Student: Which surface of the target does this antibody cover? The target is the arginosuccinate synthase-like N-terminal domain-containing protein from Eumetazoa, and these are the starting sequences.
Target: MAEPPCKKPNKDGEPQIVVLAYSGGLDTSCILLWLIEQGYDVIAYTADVGQDDDFEEIRTKALKVGAKKVIHSSEVAQST
Starting antibody, heavy and light variable domains: VH: QVQLQQPGAELVKPGASVKLSCKASGYTFTNAFMHWVKQRPGHGLEWIGEIFPLFNYINYNEKIQKKATLTADKSSSTAFMQLSSLTSEDSAVYYCAREYPSDGNSVWGAGTTVTVSS VL: DILLTQSPAILSVSPGERVSFSCRASQSVEKYLHWYQQRTNGSPRLLIKYATTLHSGIPSRFSGSGSGTDFTLSINSVESEDIANYYCQQTFSTRPTFGSGTKLEIK

Here is the predicted structure of the unmutated complex.
Amino acid sequence: MAEPPCKKPNKDGEPQIVVLAYSGGLDTSCILLWLIEQGYDVIAYTADVGQDDDFEEIRTKALKVGAKKVIHSSEVAQST
Amino acid sequence: QVQLQQPGAELVKPGASVKLSCKASGYTFTNAFMHWVKQRPGHGLEWIGEIFPLFNYINYNEKIQKKATLTADKSSSTAFMQLSSLTSEDSAVYYCAREYPSDGNSVWGAGTTVTVSS
Amino acid sequence: DILLTQSPAILSVSPGERVSFSCRASQSVEKYLHWYQQRTNGSPRLLIKYATTLHSGIPSRFSGSGSGTDFTLSINSVESEDIANYYCQQTFSTRPTFGSGTKLEIK
Repeated sequence: MAEPPCKKPNKDGEPQIVVLAYSGGLDTSCILLWLIEQGYDVIAYTADVGQDDDFEEIRTKALKVGAKKVIHSSEVAQST
Repeated sequence: QVQLQQPGAELVKPGASVKLSCKASGYTFTNAFMHWVKQRPGHGLEWIGEIFPLFNYINYNEKIQKKATLTADKSSSTAFMQLSSLTSEDSAVYYCAREYPSDGNSVWGAGTTVTVSS
Repeated sequence: DILLTQSPAILSVSPGERVSFSCRASQSVEKYLHWYQQRTNGSPRLLIKYATTLHSGIPSRFSGSGSGTDFTLSINSVESEDIANYYCQQTFSTRPTFGSGTKLEIK
């Protein structure tokens, strides 16, 4: 199967960071794994689903797939 | 070459506020998390919170009384922590520390010693 | 909250001996467990990240092992400069926590 052409090398020794909107579903889990395999540092960005337990379940799944950090949309300040 | 510069000491009166600075250099400021950690004399390390300047994402330690407000100034590459309504329990060394998610590089400032004296 | 229990509180060894530091988590943190050294009057210094990965610039006598709930930091031949407090930290949960620390003394 052909690989997508989305390599972005970092020449300064800093990791290349990708922020991925992550639902915990199959499609975003496959994208997450693919980005990790390409050498990106992935921050999984999750939307509020109405319960803290749902966020923690999605967070745990993202970390188990290999995300290095998970942030939640309800914790982002409105100034961004 | 990554450095976090903190002032060495702050002497403040009870009930006052103080704004601690952490000036970053040697990396892309917006692309890393900045953590703040408290250490009282003879005690371990207590995590206060973190900020990711790119999105202004802020996460505070919910298990402690909120004393801190975290901000970041992207133009000066400086993170700030304001501590309010100071008491003697707030006398401590306060560290800033940088985290990149994947390389786990944790660079720490030298710490600011805050002394709350009546 | 995830509690990190470090034991023992004090380790006292002779130079050149192997020493091991224990950190136990109250629930699984997978490999999101990190080790720090803090010398007297110094800032914490990252030693081991993600349970087993030696941080850049840290001497190879330091190593880490474990996953889940049981973690070990080891120094295979202790040197006098290793006198310090050692802390574990988990970043698995949204609120990172530190262990209470183990003080290393050298006879």

Tutor: It covers a mixed patch. Strands supply greasy Ile17, Val19, Ile43 and Ile71, with Asp41 and Lys69 among them. A helix adds Arg59, Thr60 and Leu63, and loops bring Glu14, Pro15 and Lys68. The heavy chain sits over the strands and the Glu14 loop, while the light chain meets the helix. Heavy Glu50 and Glu99 both form salt bridges with the target's Lys69. Residues are numbered sequentially along each chain. Every structure and outcome we discuss is a computational estimate from modelled interfaces; nothing has been measured.

Student: The first round joins two substitutions, heavy Tyr57→Lys + light Phe92→Asp. Tyr57 lies against the target's Ile71, Glu75 and Val76. Phe92 covers Thr60 and Leu63, and its backbone hydrogen-bonds to Arg59. What happens?

Tutor: The pair is predicted to be very harmful, so the parent sequence stays as it was. The model finds no dependable placement for either new residue. One likely factor is that both swaps put a charge where an aromatic ring met greasy side chains, but the round can't say which matters more.

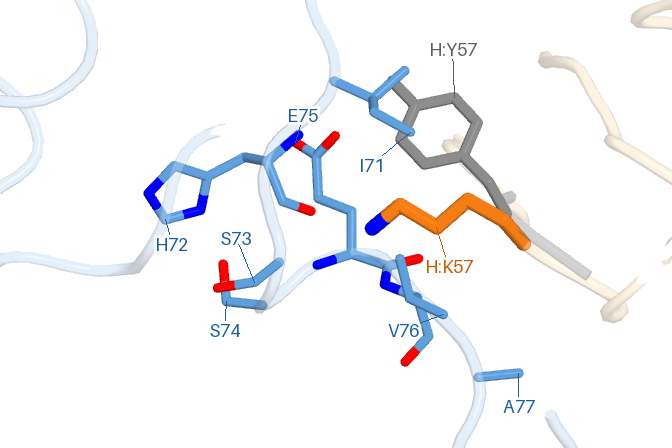
Heavy Tyr57→Lys, old side chain in gray and new one in orange, near the target's Ile71, Glu75 and Val76 in blue, with the variant laid onto the earlier pose. Dashes in these pictures mark polar contacts in a single prediction; the text follows the consensus of the predictions, so the two can differ.

Student: Next is heavy Asn56→Phe. Asn56 forms a backbone-to-backbone hydrogen bond with the target's Ala77.

Tutor: This one is predicted to be harmless, no better and no worse, and the parent sequence is kept. Phe56 makes the same backbone bond, which probably explains the tolerance: the contact doesn't depend on the side chain. Light Thr94 does lose its touch on Arg59.

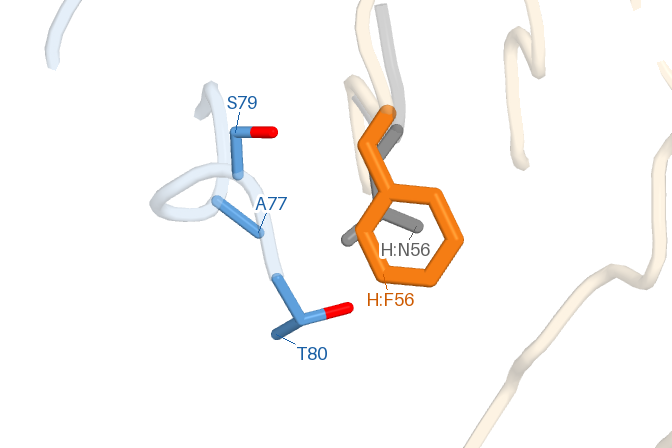
Heavy Asn56→Phe beside the target's Ala77, Ser79 and Thr80.

Student: Then heavy Ser102→Tyr. Ser102 hydrogen-bonds to the target's Asp41.

Tutor: It underperforms badly in silico, and the parent sequence doesn't change. No reliable pose emerges. Tyrosine also carries a hydroxyl, so size is the likelier problem: a bulky ring may not fit where serine does.

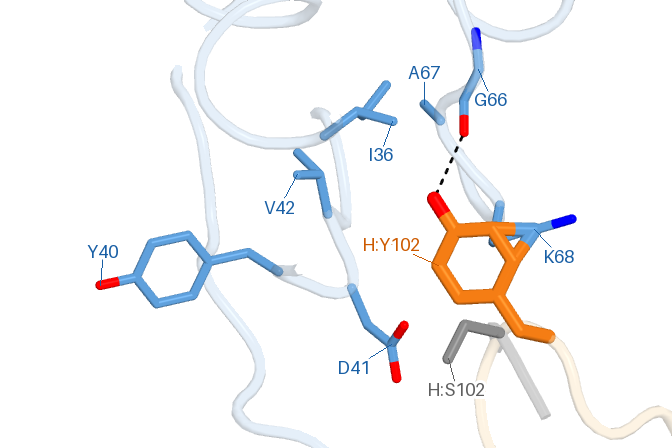
Heavy Ser102→Tyr near the target's Asp41, Ala67 and Lys68.

Student: The following round combines heavy Tyr57→Asp + light Tyr32→Phe. Tyr57 still rests on Ile71, Glu75 and Val76. Light Tyr32 lies against Leu63, and its side chain hydrogen-bonds to the backbone of Leu63 and Ala67.

Tutor: Together they are predicted to bind more tightly, and the double variant becomes the parent sequence. Asp57 keeps only Ile71, while Phe32 holds Leu63 and adds Lys68. Light Glu30 loses its salt bridge with Lys64. On balance contacts are given up, so they don't explain the gain, and neither substitution can claim it.

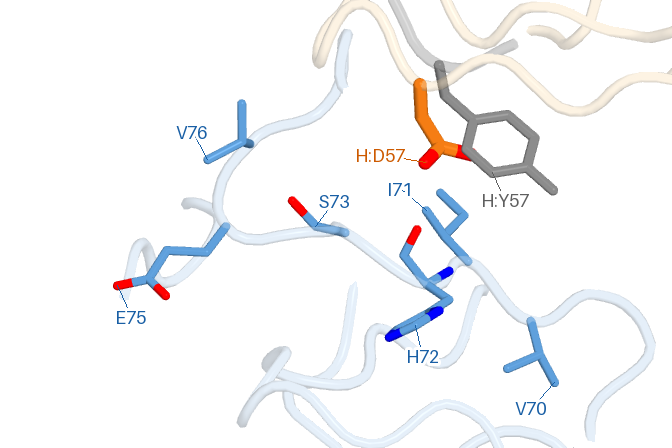
Heavy Tyr57→Asp near the target's Ile71, Glu75 and Val76.

Student: Back to heavy Ser102, now →Ala. In this parent sequence its backbone and its side chain both hydrogen-bond to Asp41.

Tutor: Alanine is predicted to bind far more weakly, so it is dropped. The pose is again unreliable. Alanine is small but has no hydroxyl, which suggests that the polar link to Asp41 matters as well as size.

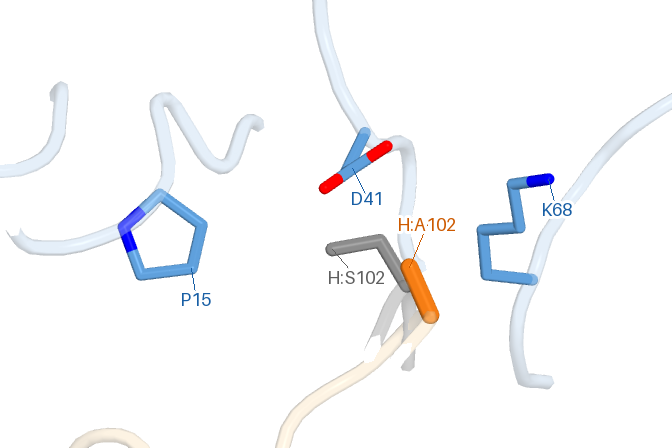
Heavy Ser102→Ala near the target's Pro15, Asp41 and Lys68.

Student: What about heavy Leu54→Tyr? Leu54 has no lasting contact with the target.

Tutor: Even so, the prediction is strongly harmful, and the parent sequence stands. The model can't settle the complex, and the contacts don't tell us why.

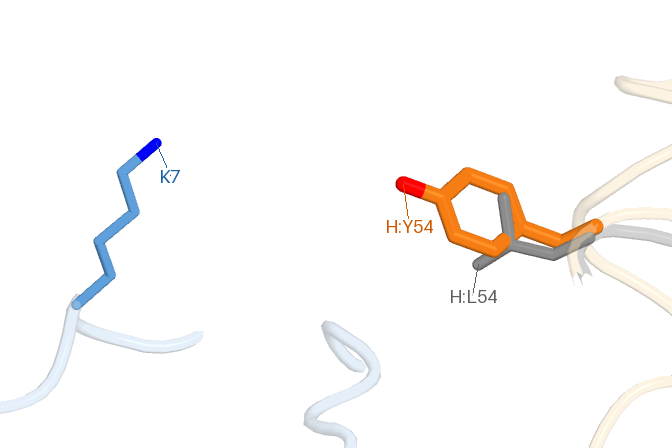
Heavy Leu54→Tyr, with the target's Lys7 the only residue nearby.

Student: Another pair: heavy Phe55→Val + light Phe92→Tyr. Phe55 touches the target's Val19 and Tyr45. Phe92 sits on Leu63, with its backbone bonded to Arg59.

Tutor: The pair outperforms the parent sequence in silico and replaces it. Val55 makes only a glancing approach to Ile71, but heavy Phe52 now reaches Val19. Tyr92 keeps both of Phe92's contacts. A smaller residue at 55 may let its neighbor settle in, though the round can't separate the two substitutions.

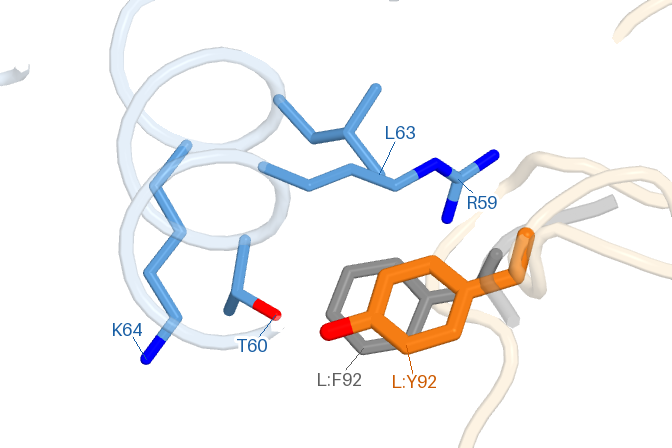
Light Phe92→Tyr near the target's Arg59, Thr60, Leu63 and Lys64.

Student: Now heavy Asp103→Thr, at a position with no steady target contact.

Tutor: It is predicted to be severely harmful and is not carried forward. No trustworthy pose results. As with Leu54, the contacts offer no explanation.

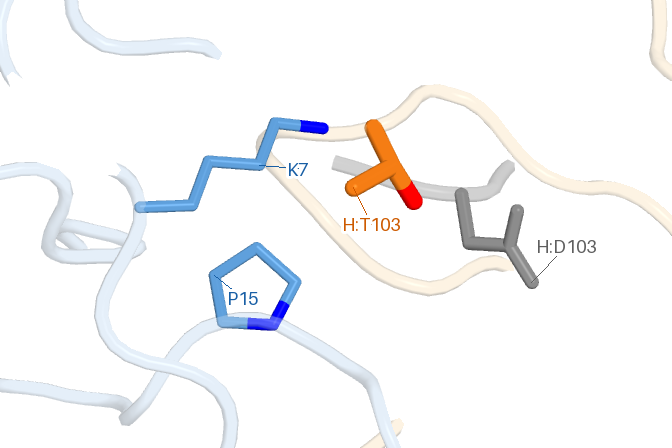
Heavy Asp103→Thr, with the target's Lys7 and Pro15 nearby.

Student: Heavy Tyr100→Asp comes next. Tyr100 rests on the target's Pro15.

Tutor: Aspartate is expected to bind much more weakly, so Tyr100 stays. The complex loses its dependable pose. The swap removes an aromatic ring from a proline and brings a negative charge close to Glu14, which probably repels it.

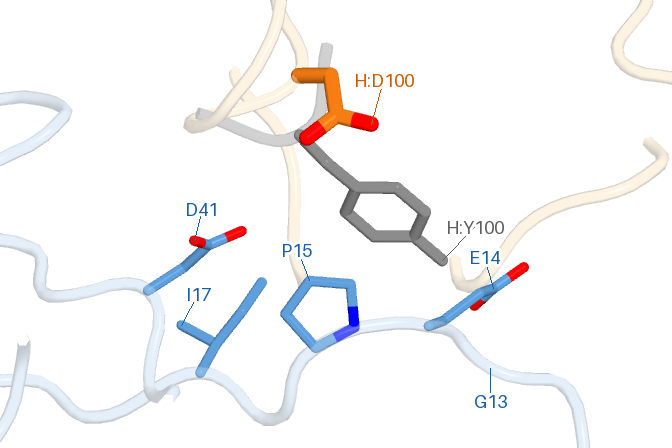
Heavy Tyr100→Asp near the target's Glu14, Pro15 and Asp41.

Student: Then heavy Asp57→His, on its own. Asp57 touches only Ile71.

Tutor: Histidine is predicted to be helpful, and it enters the parent sequence. It stays on Ile71, while heavy Val55 now meets Val19 and heavy Tyr100 gains a hydrogen bond to Glu14. A likely reason is that a ring without aspartate's negative charge suits greasy Ile71 better. Here the credit is clear, since nothing else changes.

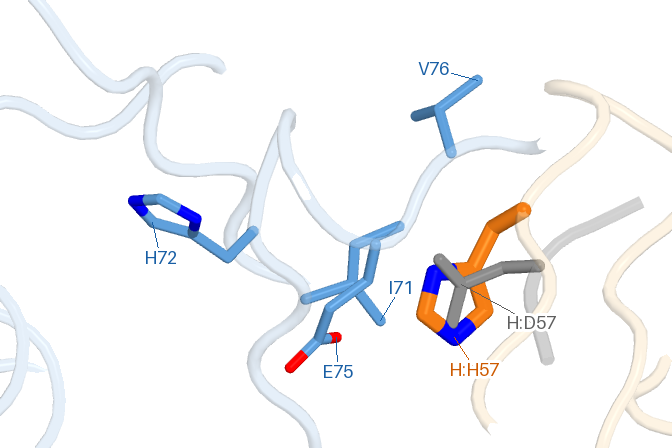
Heavy Asp57→His near the target's Ile71, His72, Glu75 and Val76.

Student: Light Tyr92→Gln follows. Tyr92 covers Leu63 and bonds to Arg59 through its backbone.

Tutor: Glutamine underperforms by a wide margin in silico, and the parent sequence keeps Tyr92. The backbone bond survives, but the cover over Leu63 is gone. Heavy Pro101 also shifts, leaving Asp41 and Lys69 for Ile17. The inference is that this spot needs an aromatic ring, not just a polar side chain of fair length.

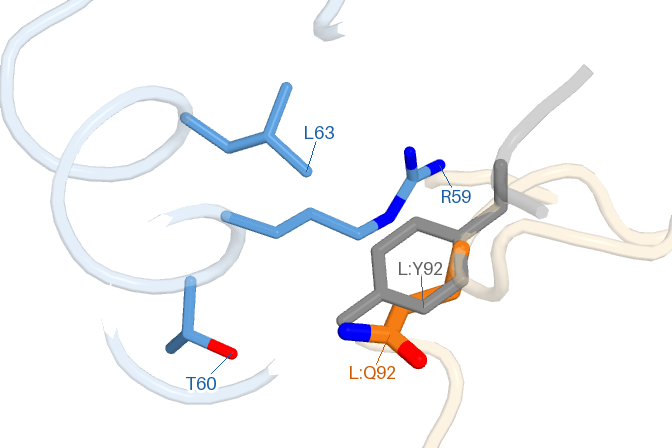
Light Tyr92→Gln near the target's Arg59, Thr60 and Leu63.

Student: And light Lys31→Gly, where lysine has no steady contact?

Tutor: Harmless, by the prediction: the result is level, and the parent sequence is retained. Glycine makes no steady contact either, so little at the interface seems to depend on this side chain.

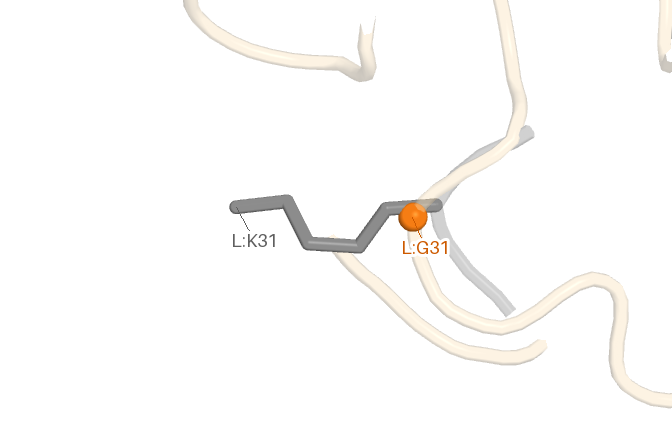
Light Lys31→Gly, with no target residue close enough to be drawn.

Student: The next round is heavy Phe52→Leu + light Tyr92→Trp. Phe52 lies on Val19 and Ile43; Tyr92 has its usual Leu63 and Arg59 contacts.

Tutor: The two together come out about even, so the parent sequence holds. Leu52 only grazes Ile43 and Ile71. Trp92 keeps the old contacts and spreads to Thr60 and Lys64, while heavy Tyr100 loses its bond to Glu14. Gains and losses may offset each other, but the substitutions aren't tested apart.

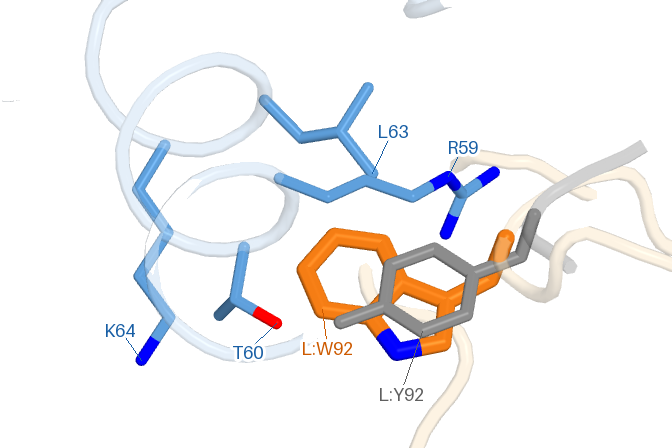
Light Tyr92→Trp near the target's Arg59, Thr60, Leu63 and Lys64.

Student: Now heavy His57→Tyr + heavy Ser102→Asn. His57 touches Ile71, and Ser102 has its double link to Asp41.

Tutor: This pair is predicted to bind far more weakly and is set aside. Tyr57 does regain Glu75 and Val76, even adding a hydrogen bond to Glu75. Asn102, however, bonds to the backbone of Lys68 instead of to Asp41. Losing that Asp41 link is a plausible cause, though the blame can't be divided with certainty.

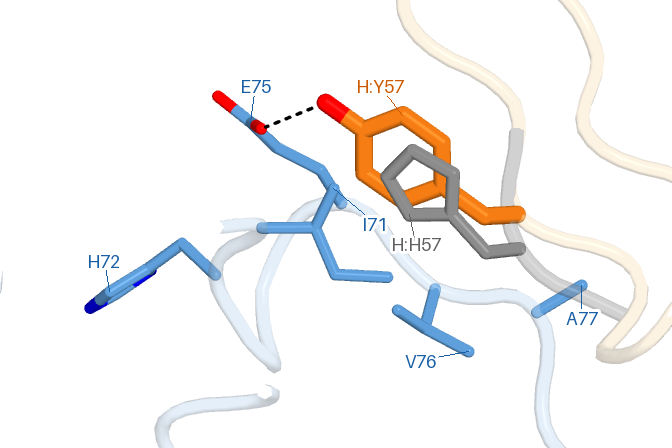
Heavy His57→Tyr near the target's Ile71, Glu75 and Val76.

Student: Heavy Asn59→Lys is next; Asn59 has no steady contact.

Tutor: No real change is predicted, and the parent sequence remains. Lys59 reaches Glu75 and forms a salt bridge, yet that brings no predicted gain. Perhaps an exposed charge pair adds little because water competes for both partners.

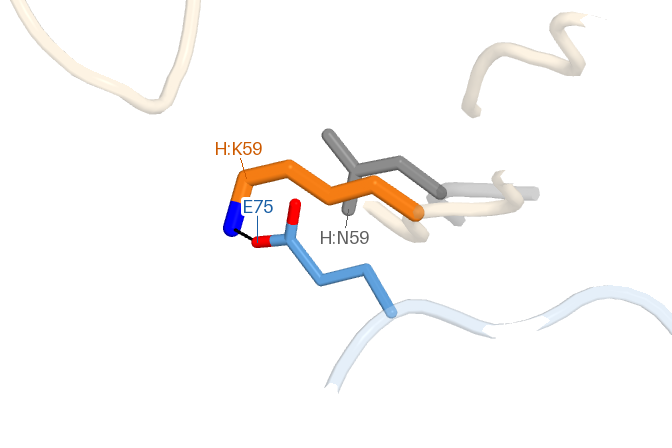
Heavy Asn59→Lys beside the target's Glu75.

Student: Then heavy Thr28→Glu. The backbone of Thr28 hydrogen-bonds to the target's Glu14.

Tutor: Glutamate is predicted to be very harmful, so Thr28 stays. Glu28 has no steady contact, and heavy Tyr100 swaps its bond to Glu14 for one to the backbone of Pro15. Repulsion between two negative side chains is the likely reason.

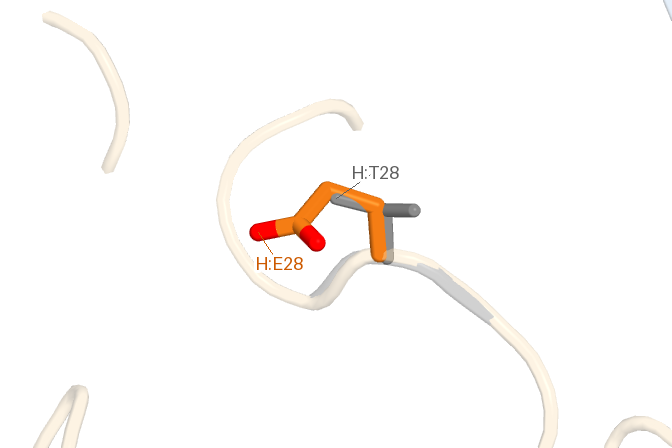
Heavy Thr28→Glu, with the old binder laid onto the new pose and no target residue close enough to be drawn.

Student: One more at heavy Ser102, this time →Phe, again replacing the double link to Asp41.

Tutor: It falls far behind in silico, and the parent sequence is unchanged. Phe102 lies against Lys68, and heavy Pro101 loses Asp41 and Lys69. Phenylalanine is both bulky and without a hydroxyl, so it probably fails on both counts.

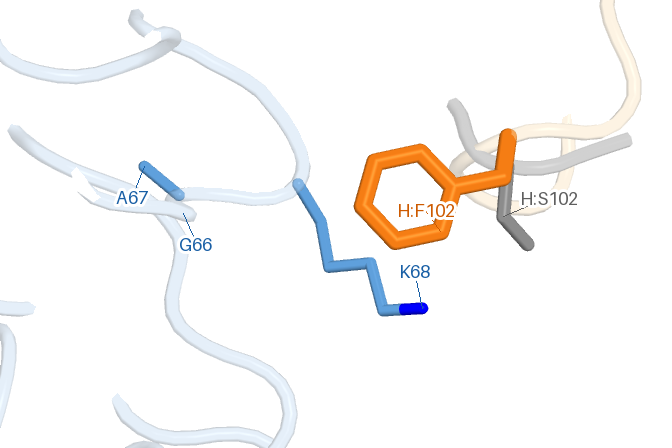
Heavy Ser102→Phe near the target's Gly66, Ala67 and Lys68, with the old binder laid onto the new pose.

Student: So which design finishes as the best?

Tutor: The parent sequence set by heavy Asp57→His. Compared with the start it carries heavy Phe55→Val, heavy Tyr57→His, light Tyr32→Phe and light Phe92→Tyr, and it is predicted to bind far more tightly.
Final antibody, heavy and light variable domains: VH: QVQLQQPGAELVKPGASVKLSCKASGYTFTNAFMHWVKQRPGHGLEWIGEIFPLVNHINYNEKIQKKATLTADKSSSTAFMQLSSLTSEDSAVYYCAREYPSDGNSVWGAGTTVTVSS VL: DILLTQSPAILSVSPGERVSFSCRASQSVEKFLHWYQQRTNGSPRLLIKYATTLHSGIPSRFSGSGSGTDFTLSINSVESEDIANYYCQQTYSTRPTFGSGTKLEIK

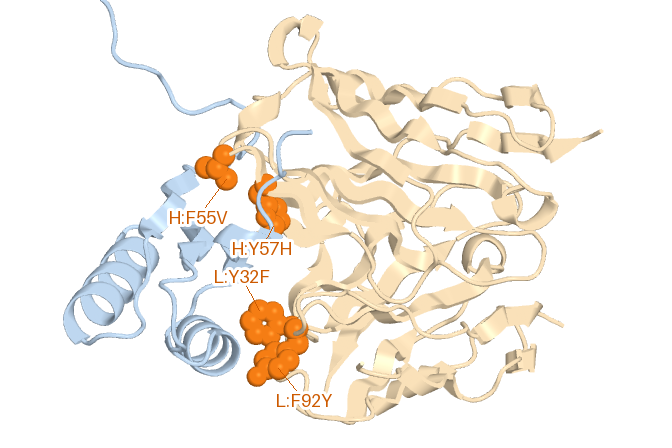
The whole final complex, target in pale blue and binder in pale orange, with the side chains that differ from the start as orange spheres.

Student: What does this target want from a binder?

Tutor: The predictions favor a small side chain with a hydroxyl at heavy 102, facing Asp41. Tyrosine, alanine and phenylalanine each fail there alone, and asparagine fails in a pair. At light 92 they favor an aromatic ring over Leu63: glutamine fails alone, aspartate fails in a pair, and tyrosine and tryptophan appear only in pairs that do well or hold level. Heavy 100 wants its tyrosine by Pro15, and negative charge near Glu14 is best avoided, at heavy 28 as well.

At heavy 57, histidine beats aspartate against Ile71; lysine and tyrosine appear only in failing pairs, so their own effects are uncertain. Valine at heavy 55 and phenylalanine at light 32 also arrive in helpful pairs, so their shares are unknown. Heavy Glu50 and Glu99 seem well matched to Lys69, but neither is tested.

Heavy 54 and 103 are best left alone, even without steady contacts. Heavy 56 and 59 and light 31 tolerate the one change tried at each, and the new salt bridge at 59 shows that an added contact need not improve the prediction.